User: The site on this target has an arginine in one of its strands, a long, positively charged side chain that a binder could meet with either charge or packing. The target is a Fe2OG dioxygenase domain-containing protein from Pentapetalae, and the binder is a 65-residue minibinder.
Target sequence: MEVFAGAMANLAELLAGILVNNLGYRKEALQDICDSSTCFLRLNRYPACPISPEMFGLVPHTDSDFLTILSQDEVGGLQLLKDSKWVAVKPNQDALIVNIGDLFQAWSNDVYKSVEHKVMANEKRERYSIAYFMCPSYDSLIGSCRSQSLIYRNFTFRDYRNQVQQDVQKLGHKVGLSRFLLR
Starting binder sequence: RYPEIDADQVNRIIISPDLKPEFNDDGTISVRAPDGELVARIRLDPDIEYEIYRNEDGELVIQRV

Folding the sequences together gives this model.
């Protein structure tokens, strides 16, 4: 039986490599970016909400990482924004959910798009999940893998995290990649 | 049912504030729901130094030094 954190790390590296290869680059293009020293896990509990079944367990957001691998229980409530519509992810205990994060969107120059997602509270049942977040090292420079029609300026992961924290502190919400548009 | 987690495979583990840690003699941490249900078990590596603290949001953080 393989240990959960190691299995998620191996899967994240494999999937990131496939996604990089699909863009026409060698998986070594992420070699200086992928670093387990900043990767982390979250063990989440979302309480039941019997009064308001439309309450959020987790408000809509994008992830500030490269890839997120999510293991959820059978309760449900995860929704992804696709084509301007919220799409429920049917629970499947034999499957993991893989979300593109903001840093992969920036690196791919918007070819891969970070997925906005939320968790709706369940009326009767609490919900558990465990998420693995694949992050670069703090001083990794994130820049477009493409050389033309660049959308974002280069930034370090440290700069990105600091901007997100600053925006949450000052505005009460994340702004994200729009802070780093070239324009 | 509950995952076994090796803490040495990640930089840190962040745990929802309402989940309750139980520190065991064998160097593991049992993470329990408020009703006592075991939801995860974390294995600390004895060769690694960890910080364990609650952040400003009340989340339990287990972080490699």
């Amino acid at each position: 039986m393989e240990v959960f954190a190691g299995a998620m790390a191996n899967l994240a590296e494999l999937l990131a490599g496939i996604l990089v290869n699909n863009l026409g680059y060698r998986k070594e293009a992420l070699q200086d970016i992928c670093d387990s020293s900043t990767c982390f896990l979250r063990l989440n509990r979302y309480p039941a909400c019997p009064i308001s079944p439309e309450m959020f367990g987790l408000v809509p957001h994008t992830d500030s990482d490269f890839l997120t691998i999510l293991s959820q229980d059978e309760v449900g409530g995860l929704q992804l924004l696709k084509d301007s519509k919220w799409v429920a992810v049917k629970p499947n205990q034999d499957a993991l959910i893989v979300n593109i994060g903001d840093l992969f969107q920036a690196w791919s120059n918007d070819v891969y798009k970070s997925v906005e997602h939320k968790v709706m509270a369940n009326e009767k049942r609490e919900r558990y999940s465990i998420a693995y977040f694949m992050c670069p090292s703090y001083d990794s420079l994130i820049g477009s893998c493409r050389s033309q029609s660049l959308i974002y300026r280069n930034f370090t992961f440290r700069d990105y995290r600091n901007q997100v924290q600053q925006d949450v502190q000052k505005l009460g919400h994340k702004v994200g990649l729009s802070r780093f548009l070239l324009r | 049912r509950y995952p076994e987690i090796d803490a040495d495979q990640v930089n840190r583990i962040i745990i929802s504030p309402d989940l309750k840690p139980e520190f065991n003699d064998d160097g593991t941490i049992s993470v329990r729901a408020p009703d006592g249900e075991l939801v995860a078990r974390i294995r600390l590596d004895p060769d690694i130094e960890y910080e364990i603290y609650r952040n400003e949001d009340g989340e339990l953080v287990i972080q490699r030094v």
How does the starting binder meet that arginine and its surroundings?

Reply: The arginine is target Arg45. Binder Asp18 forms a salt bridge with it, while binder Ser16, Leu19 and Pro34 lie against it. Binder strand 2, residues 12 to 16, pairs backbone to backbone with target Leu41 and Leu43. Binder strand 1 runs along the target's first residues, with Pro3 and Ile5 against target Phe4. All of this is modelled: the structures and the binding effects alike come from computation, not measurement, and whether any of these designs really binds is unknown.

User: Start beside Arg45, then. What do S16Y and L19Y do together?

Reply: This design is expected to be a weaker binder, so the parent sequence stays as it is. Ser16 pairs with target Leu43 through its backbone, and its small side chain hydrogen-bonds to the backbone of target Leu43 and Arg45. Leu19 rests on Arg45. With two tyrosines the model gives no reliable placement, so the new contacts can't be read. Two bulky rings may crowd a spot that held a small side chain and a medium one, but the mutations aren't separated.

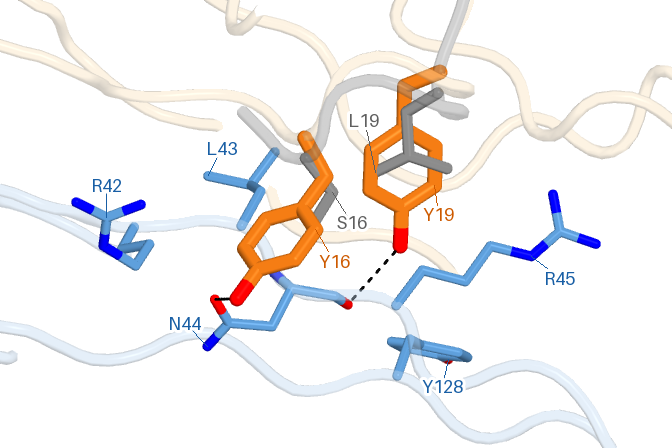
S16Y and L19Y near target Arg42, Leu43, Asn44, Arg45 and Tyr128, with the old side chains in gray, the new ones in orange and the target's residues in blue. Here and below, any dashes link polar atoms that lie close in one sampled model; only those that persist from model to model count as bonds in the text.

User: What if position 19 changes alone, by L19M?

Reply: L19M is computed to be favorable and enters the parent sequence. Leu19 touches only target Arg45, whereas Met19 reaches target Leu43, Arg45 and Tyr128. Binder Val31 loses its contact with Leu43 in exchange. Methionine is longer and more flexible than leucine, which probably lets it cover more of this mixed surface. As the only mutation here, it accounts for the whole predicted gain.

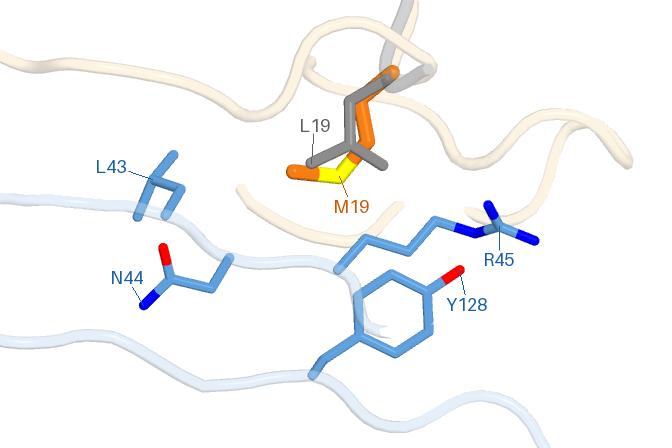
L19M beside target Leu43, Asn44, Arg45 and Tyr128.

User: Now strand 1 and the far end of the chain: D6E with R64K?

Reply: The pair is a better predicted binder, and both mutations are carried forward. Asp6 has only a slight contact with target Ala5. Glu6 lies against target Val3 and Ala5, and its side chain hydrogen-bonds to the backbone of target Phe4 and Ala5. The extra length of glutamate likely brings its acid group within reach. Position 64 has no steady target contact before or after, so the contacts point to Glu6, though the two mutations were never split.

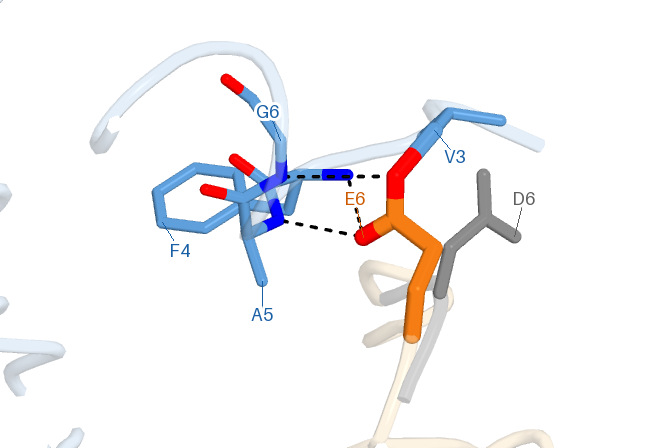
D6E beside target Val3, Phe4, Ala5 and Gly6.

User: Binder Ala33 sits in a loop near target Tyr128. Does A33L fill that space usefully?

Reply: A33L is disfavored by the calculation, and the parent sequence keeps Ala33. The alanine makes only a light contact with Tyr128, while Leu33 settles against target Arg45 instead. That looks like more contact, not less, so the contacts don't explain the predicted loss.

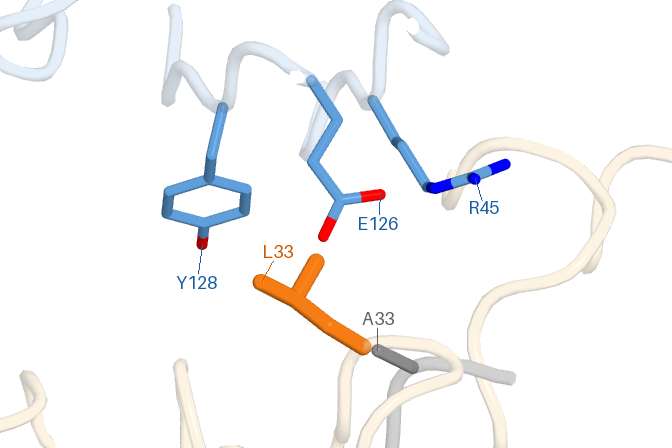
A33L beside target Arg45, Glu126 and Tyr128.

User: Suppose two hydrophobic strand residues become polar, I5N and V31T?

Reply: Together they are expected to reduce affinity by a large margin, and neither is kept. In the parent sequence Ile5 lies against target Leu41, and Val31 lightly meets target Leu43. The double variant has no dependable modelled placement, so there are no new contacts to compare. Polar side chains are a poor match for leucines, which may be the reason. How much each mutation contributes is unknown.

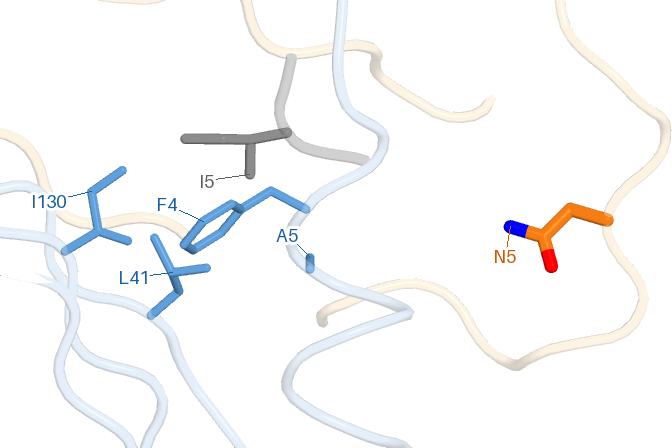
I5N, laid onto the earlier design's pose, near target Phe4, Ala5, Leu41 and Ile130.

User: Binder Pro34 rests on target Arg45. What happens with P34N?

Reply: This is a poorer predicted binder, so Pro34 remains. Asn34 gives up the contact with Arg45. In return its side chain hydrogen-bonds to target Glu126 and its backbone to target Tyr128. Neighboring Ala33 also gains contact with Tyr128, and Asp35 no longer sits close to Glu126, which carries the same charge. On paper that is a fair trade, yet the calculation disagrees. Perhaps the lost packing on Arg45 matters more than the new polar contacts.

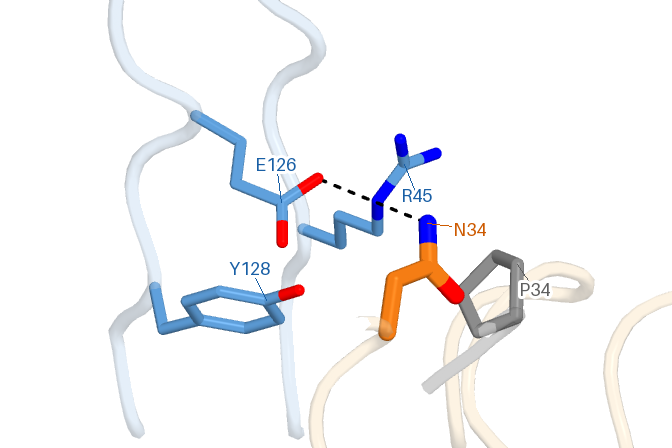
P34N beside target Arg45, Glu126 and Tyr128.

User: In the middle of strand 2, Ile13 faces target Leu41. How do I13Y and R43K fare?

Reply: Far worse than the parent sequence: the pair is computed to be strongly unfavorable and is dropped. Ile13 makes a hydrophobic contact with Leu41, while binder Arg43 has no steady contact with the target. The variant can't be placed with confidence, so its contacts are unknown. A large ring carrying a hydroxyl may simply not fit where isoleucine sits, although the pair doesn't prove that position 13 is to blame.

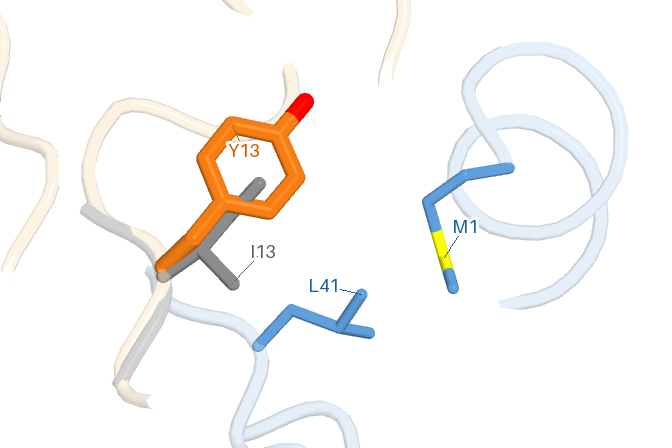
I13Y near target Met1 and Leu41.

User: What about two hydrophobic swaps, P3V in strand 1 and V39I in strand 5?

Reply: The calculation favors this design, and both mutations join the parent sequence. Val3 touches target Phe4 and Ile130, just as Pro3 does. Ile39 stays against target Tyr128, as Val39 does. Both positions remain hydrophobic, which suits these neighbors, but the listed contacts are unchanged and don't show where the predicted gain comes from. The credit can't be divided.

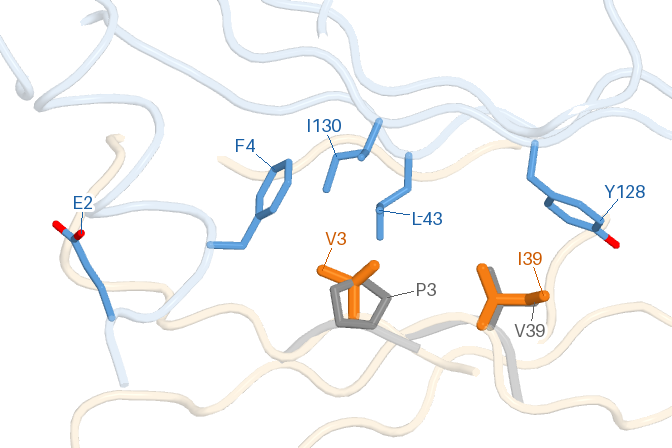
P3V and V39I beside target Glu2, Phe4, Leu43, Tyr128 and Ile130.

User: Asp35 lies near target Glu126, and Glu37 is close by in the same loop. What do D35S and E37R do?

Reply: They are expected to enhance affinity as a pair, and both are carried forward. Asp35 puts a negative charge near the negative Glu126, and Ser35 removes it without making a steady contact of its own. Glu37 has no steady contact, whereas Arg37 grazes target Tyr128. Ala33 now rests more firmly on Tyr128 as well. Relief from like-charge repulsion is a plausible reason, though Arg37 may also contribute.

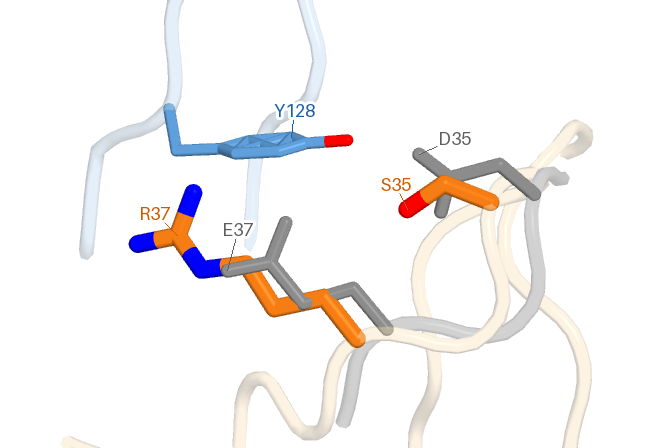
D35S and E37R near target Tyr128.

User: Return to the Arg45 end of the site. How do S16D and M19L score together?

Reply: The pair is a weaker binder by prediction, so Ser16 and Met19 stay. Asp16 keeps the backbone pairing with target Leu43, the contact with Asn44 and Arg45, and a side-chain hydrogen bond to the backbone of Arg45. It loses the one to the backbone of Leu43. Leu19 keeps Met19's contacts with Leu43 and Arg45 and adds Tyr128. That lost hydrogen bond may count, but the contacts don't settle which mutation does the harm.

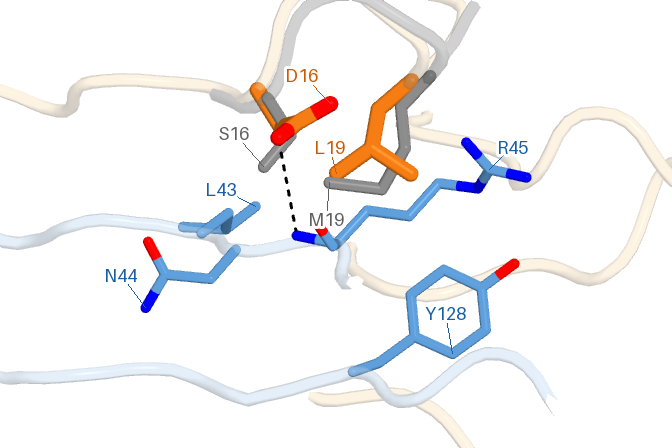
S16D and M19L beside target Leu43, Asn44, Arg45 and Tyr128.

User: What if M19L comes with R12P instead, in the strand that pairs with the target?

Reply: The predicted loss is large, and the parent sequence is unchanged. Pro12 still touches target Phe40 and still shows a backbone hydrogen bond with target Leu41. The damage appears nearby: Asn11 loses contact with target Thr38, Ile13 loses Leu41, and the Ser16 side chain loses its hydrogen bond to the backbone of Leu43. Proline is rigid and may disturb the strand around it, which would fit those losses. Leu19 again gains Tyr128, so its contacts offer no obvious cause.

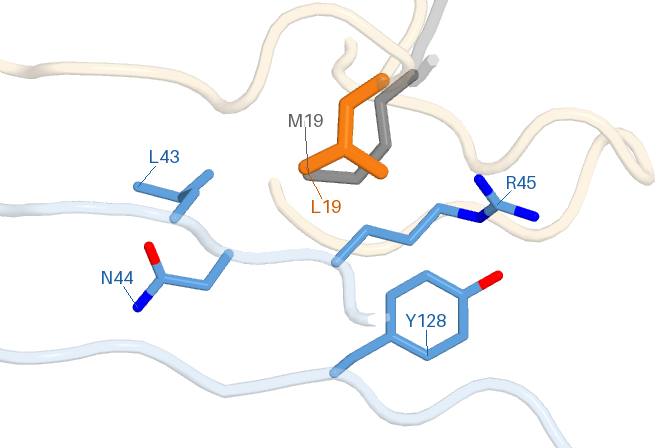
M19L, from the design that also carries R12P, beside target Leu43, Asn44, Arg45 and Tyr128.

User: And M19L with E4D, in strand 1?

Reply: This one is computed to be unfavorable too, and the parent sequence holds. Glu4 lies against target Met1 and pairs through its backbone with target Glu2 and Phe4. Asp4 keeps only the pairing with Phe4. The charge is the same but the side chain is shorter, which may explain the missing contact with Met1. Leu19 makes the same contacts as before, including the added one with Tyr128, and its share of the result stays open.

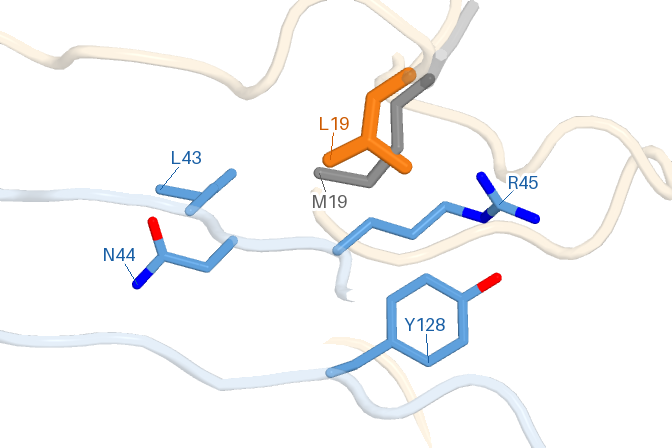
M19L, from the design that also carries E4D, beside target Leu43, Asn44, Arg45 and Tyr128.

User: Gln9 sits against target Ala5 and Gly6. What do Q9E and I13L do?

Reply: They are expected to reduce affinity, so neither is kept. Locally, little seems wrong. Glu9 keeps both contacts and adds a side-chain hydrogen bond to the backbone of Gly6, and Leu13 still meets target Leu41. Elsewhere, Ile39 gains target Leu43, but strand 1 loosens: Val3 loses Phe4, Glu4 loses its backbone pairing with Phe4, and Ile5 loses Leu43. Those losses may outweigh the gains, but which mutation causes them is unclear.

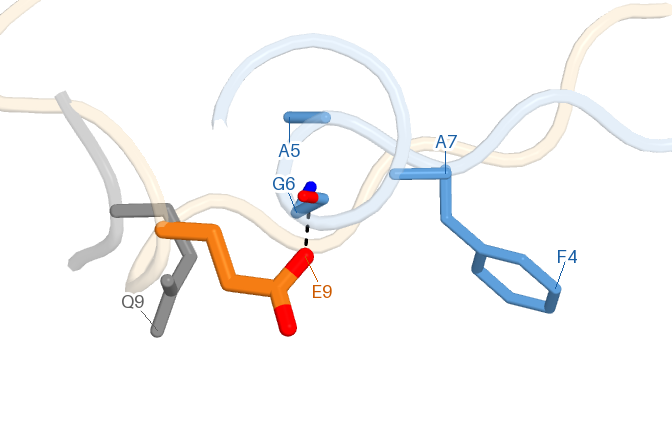
Q9E beside target Phe4, Ala5, Gly6 and Ala7.

User: How about V3M with A33V?

Reply: The calculation puts this design far below the parent sequence, which therefore stands. Met3 touches the same target residues as Val3, Phe4 and Ile130. Val33 exchanges target Tyr128 for Glu126. Arg37 even gains a salt bridge with target Glu74 and firmer contact with Tyr128. Apart from the lost contact between position 33 and Tyr128, nothing here accounts for so large a predicted drop.

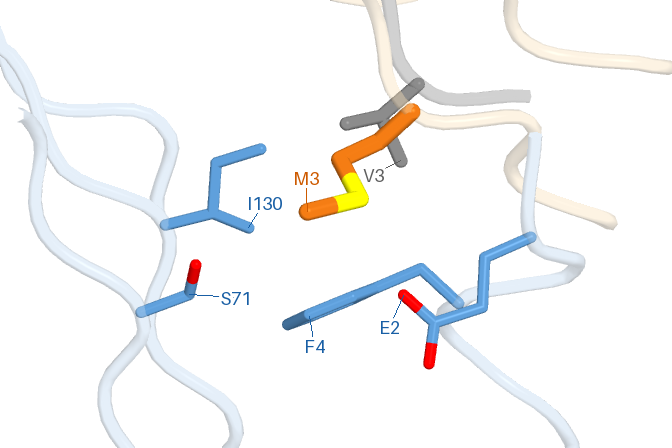
V3M beside target Glu2, Phe4, Ser71 and Ile130.

User: S16D and A33L have each appeared before, in other designs. What happens when they come together?

Reply: Together they make a stronger predicted binder, and both enter the parent sequence. Asp16 now forms a salt bridge with target Arg42, while keeping its backbone pairing with Leu43 and its side-chain hydrogen bond to the backbone of Arg45. Leu33 touches target Arg45, Glu126 and Tyr128, where Ala33 reached only Tyr128. Around them, Met19 gains Asn44, Ser35 hydrogen-bonds to Glu126, and Ile5 trades Leu43 for Phe4. The opposite charges of Asp16 and Arg42 offer a likely reason. Each mutation was in a losing design earlier, so its value seems to depend on the surrounding sequence.

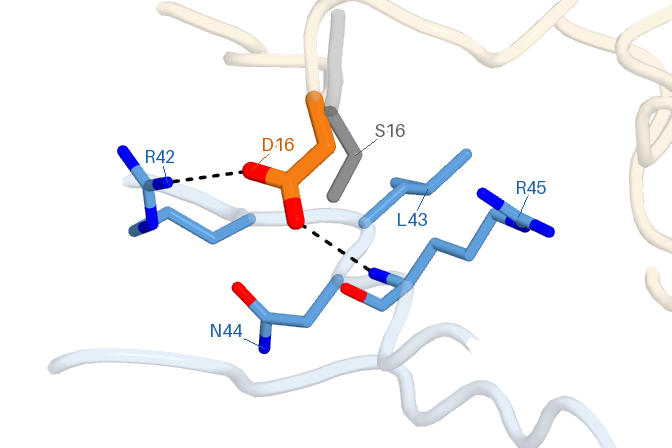
S16D beside target Arg42, Leu43, Asn44 and Arg45.

User: Does the branched side chain at position 33 matter? Try L33I.

Reply: It appears to, since L33I is a poorer predicted binder and Leu33 stays. Ile33 keeps target Glu126 and Tyr128 but loses Arg45. The two side chains are equally hydrophobic and equal in size, so the difference probably lies in shape. This mutation is tested alone, so the predicted loss belongs to it.

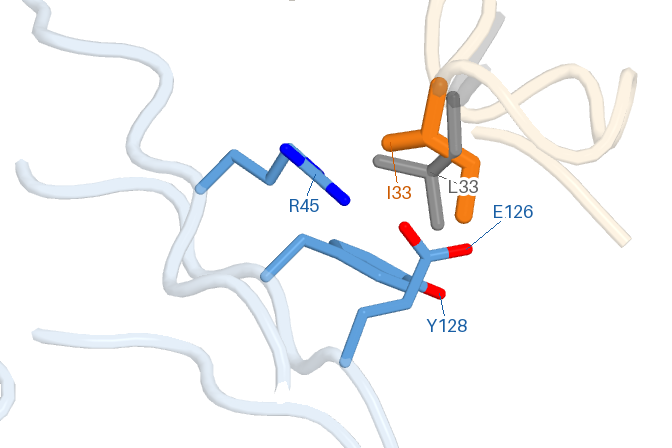
L33I beside target Arg45, Glu126 and Tyr128.

User: Which design ends up best, and what does it say this target wants?

Reply: The best is the parent sequence carrying S16D and A33L, along with L19M, D6E, R64K, P3V, V39I, D35S and E37R. It is predicted to be a far stronger binder than the starting one.
Final binder sequence: RYVEIEADQVNRIIIDPDMKPEFNDDGTISVRLPSGRLIARIRLDPDIEYEIYRNEDGELVIQKV

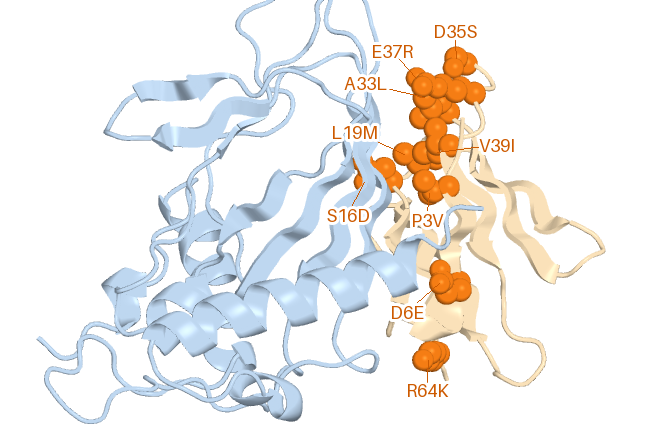
The whole final complex, with the target in pale blue, the binder in pale orange and the side chains that differ from the start as orange spheres.

User: And the lessons, position by position?

Reply: In strand 1, the predictions favor hydrophobic residues at 3 and 5, near target Phe4. Valine does well at 3, while methionine there belongs to a much weaker design. Glutamate is favored at 6, where it reaches the target's backbone, and at 4, where aspartate sits in a losing pair. Gln9 is best left alone, though its only test is tied to I13L.

Strand 2 carries the backbone pairing with Leu41 and Leu43. The predictions favor keeping Arg12 and Ile13, and avoiding proline at 12. Tyrosine and leucine at 13 both occur in losing pairs.

Around Arg42 and Arg45, acids at 16 and 18 have charged partners. Asp18 is never varied, and Asp16 is favored only alongside Leu33. Methionine beats leucine at 19 when tested alone, and every later return to leucine falls in a losing pair. Tyrosines at 16 and 19 together are disfavored.

Near Glu126 and Tyr128, Leu33 is favored in the final setting but not in an earlier one, and Pro34 is preferred to asparagine. At 35 and 37, the predictions favor replacing the acids, with serine and arginine, since target Glu126 and Glu74 are negative. A hydrophobic residue suits 39, against Tyr128.

Broadly, the predictions favor hydrophobic contact with Phe4, Leu41, Leu43 and Tyr128, acids toward the arginines, and no acids beside the glutamates. They also warn that a new contact alone does not guarantee a better design.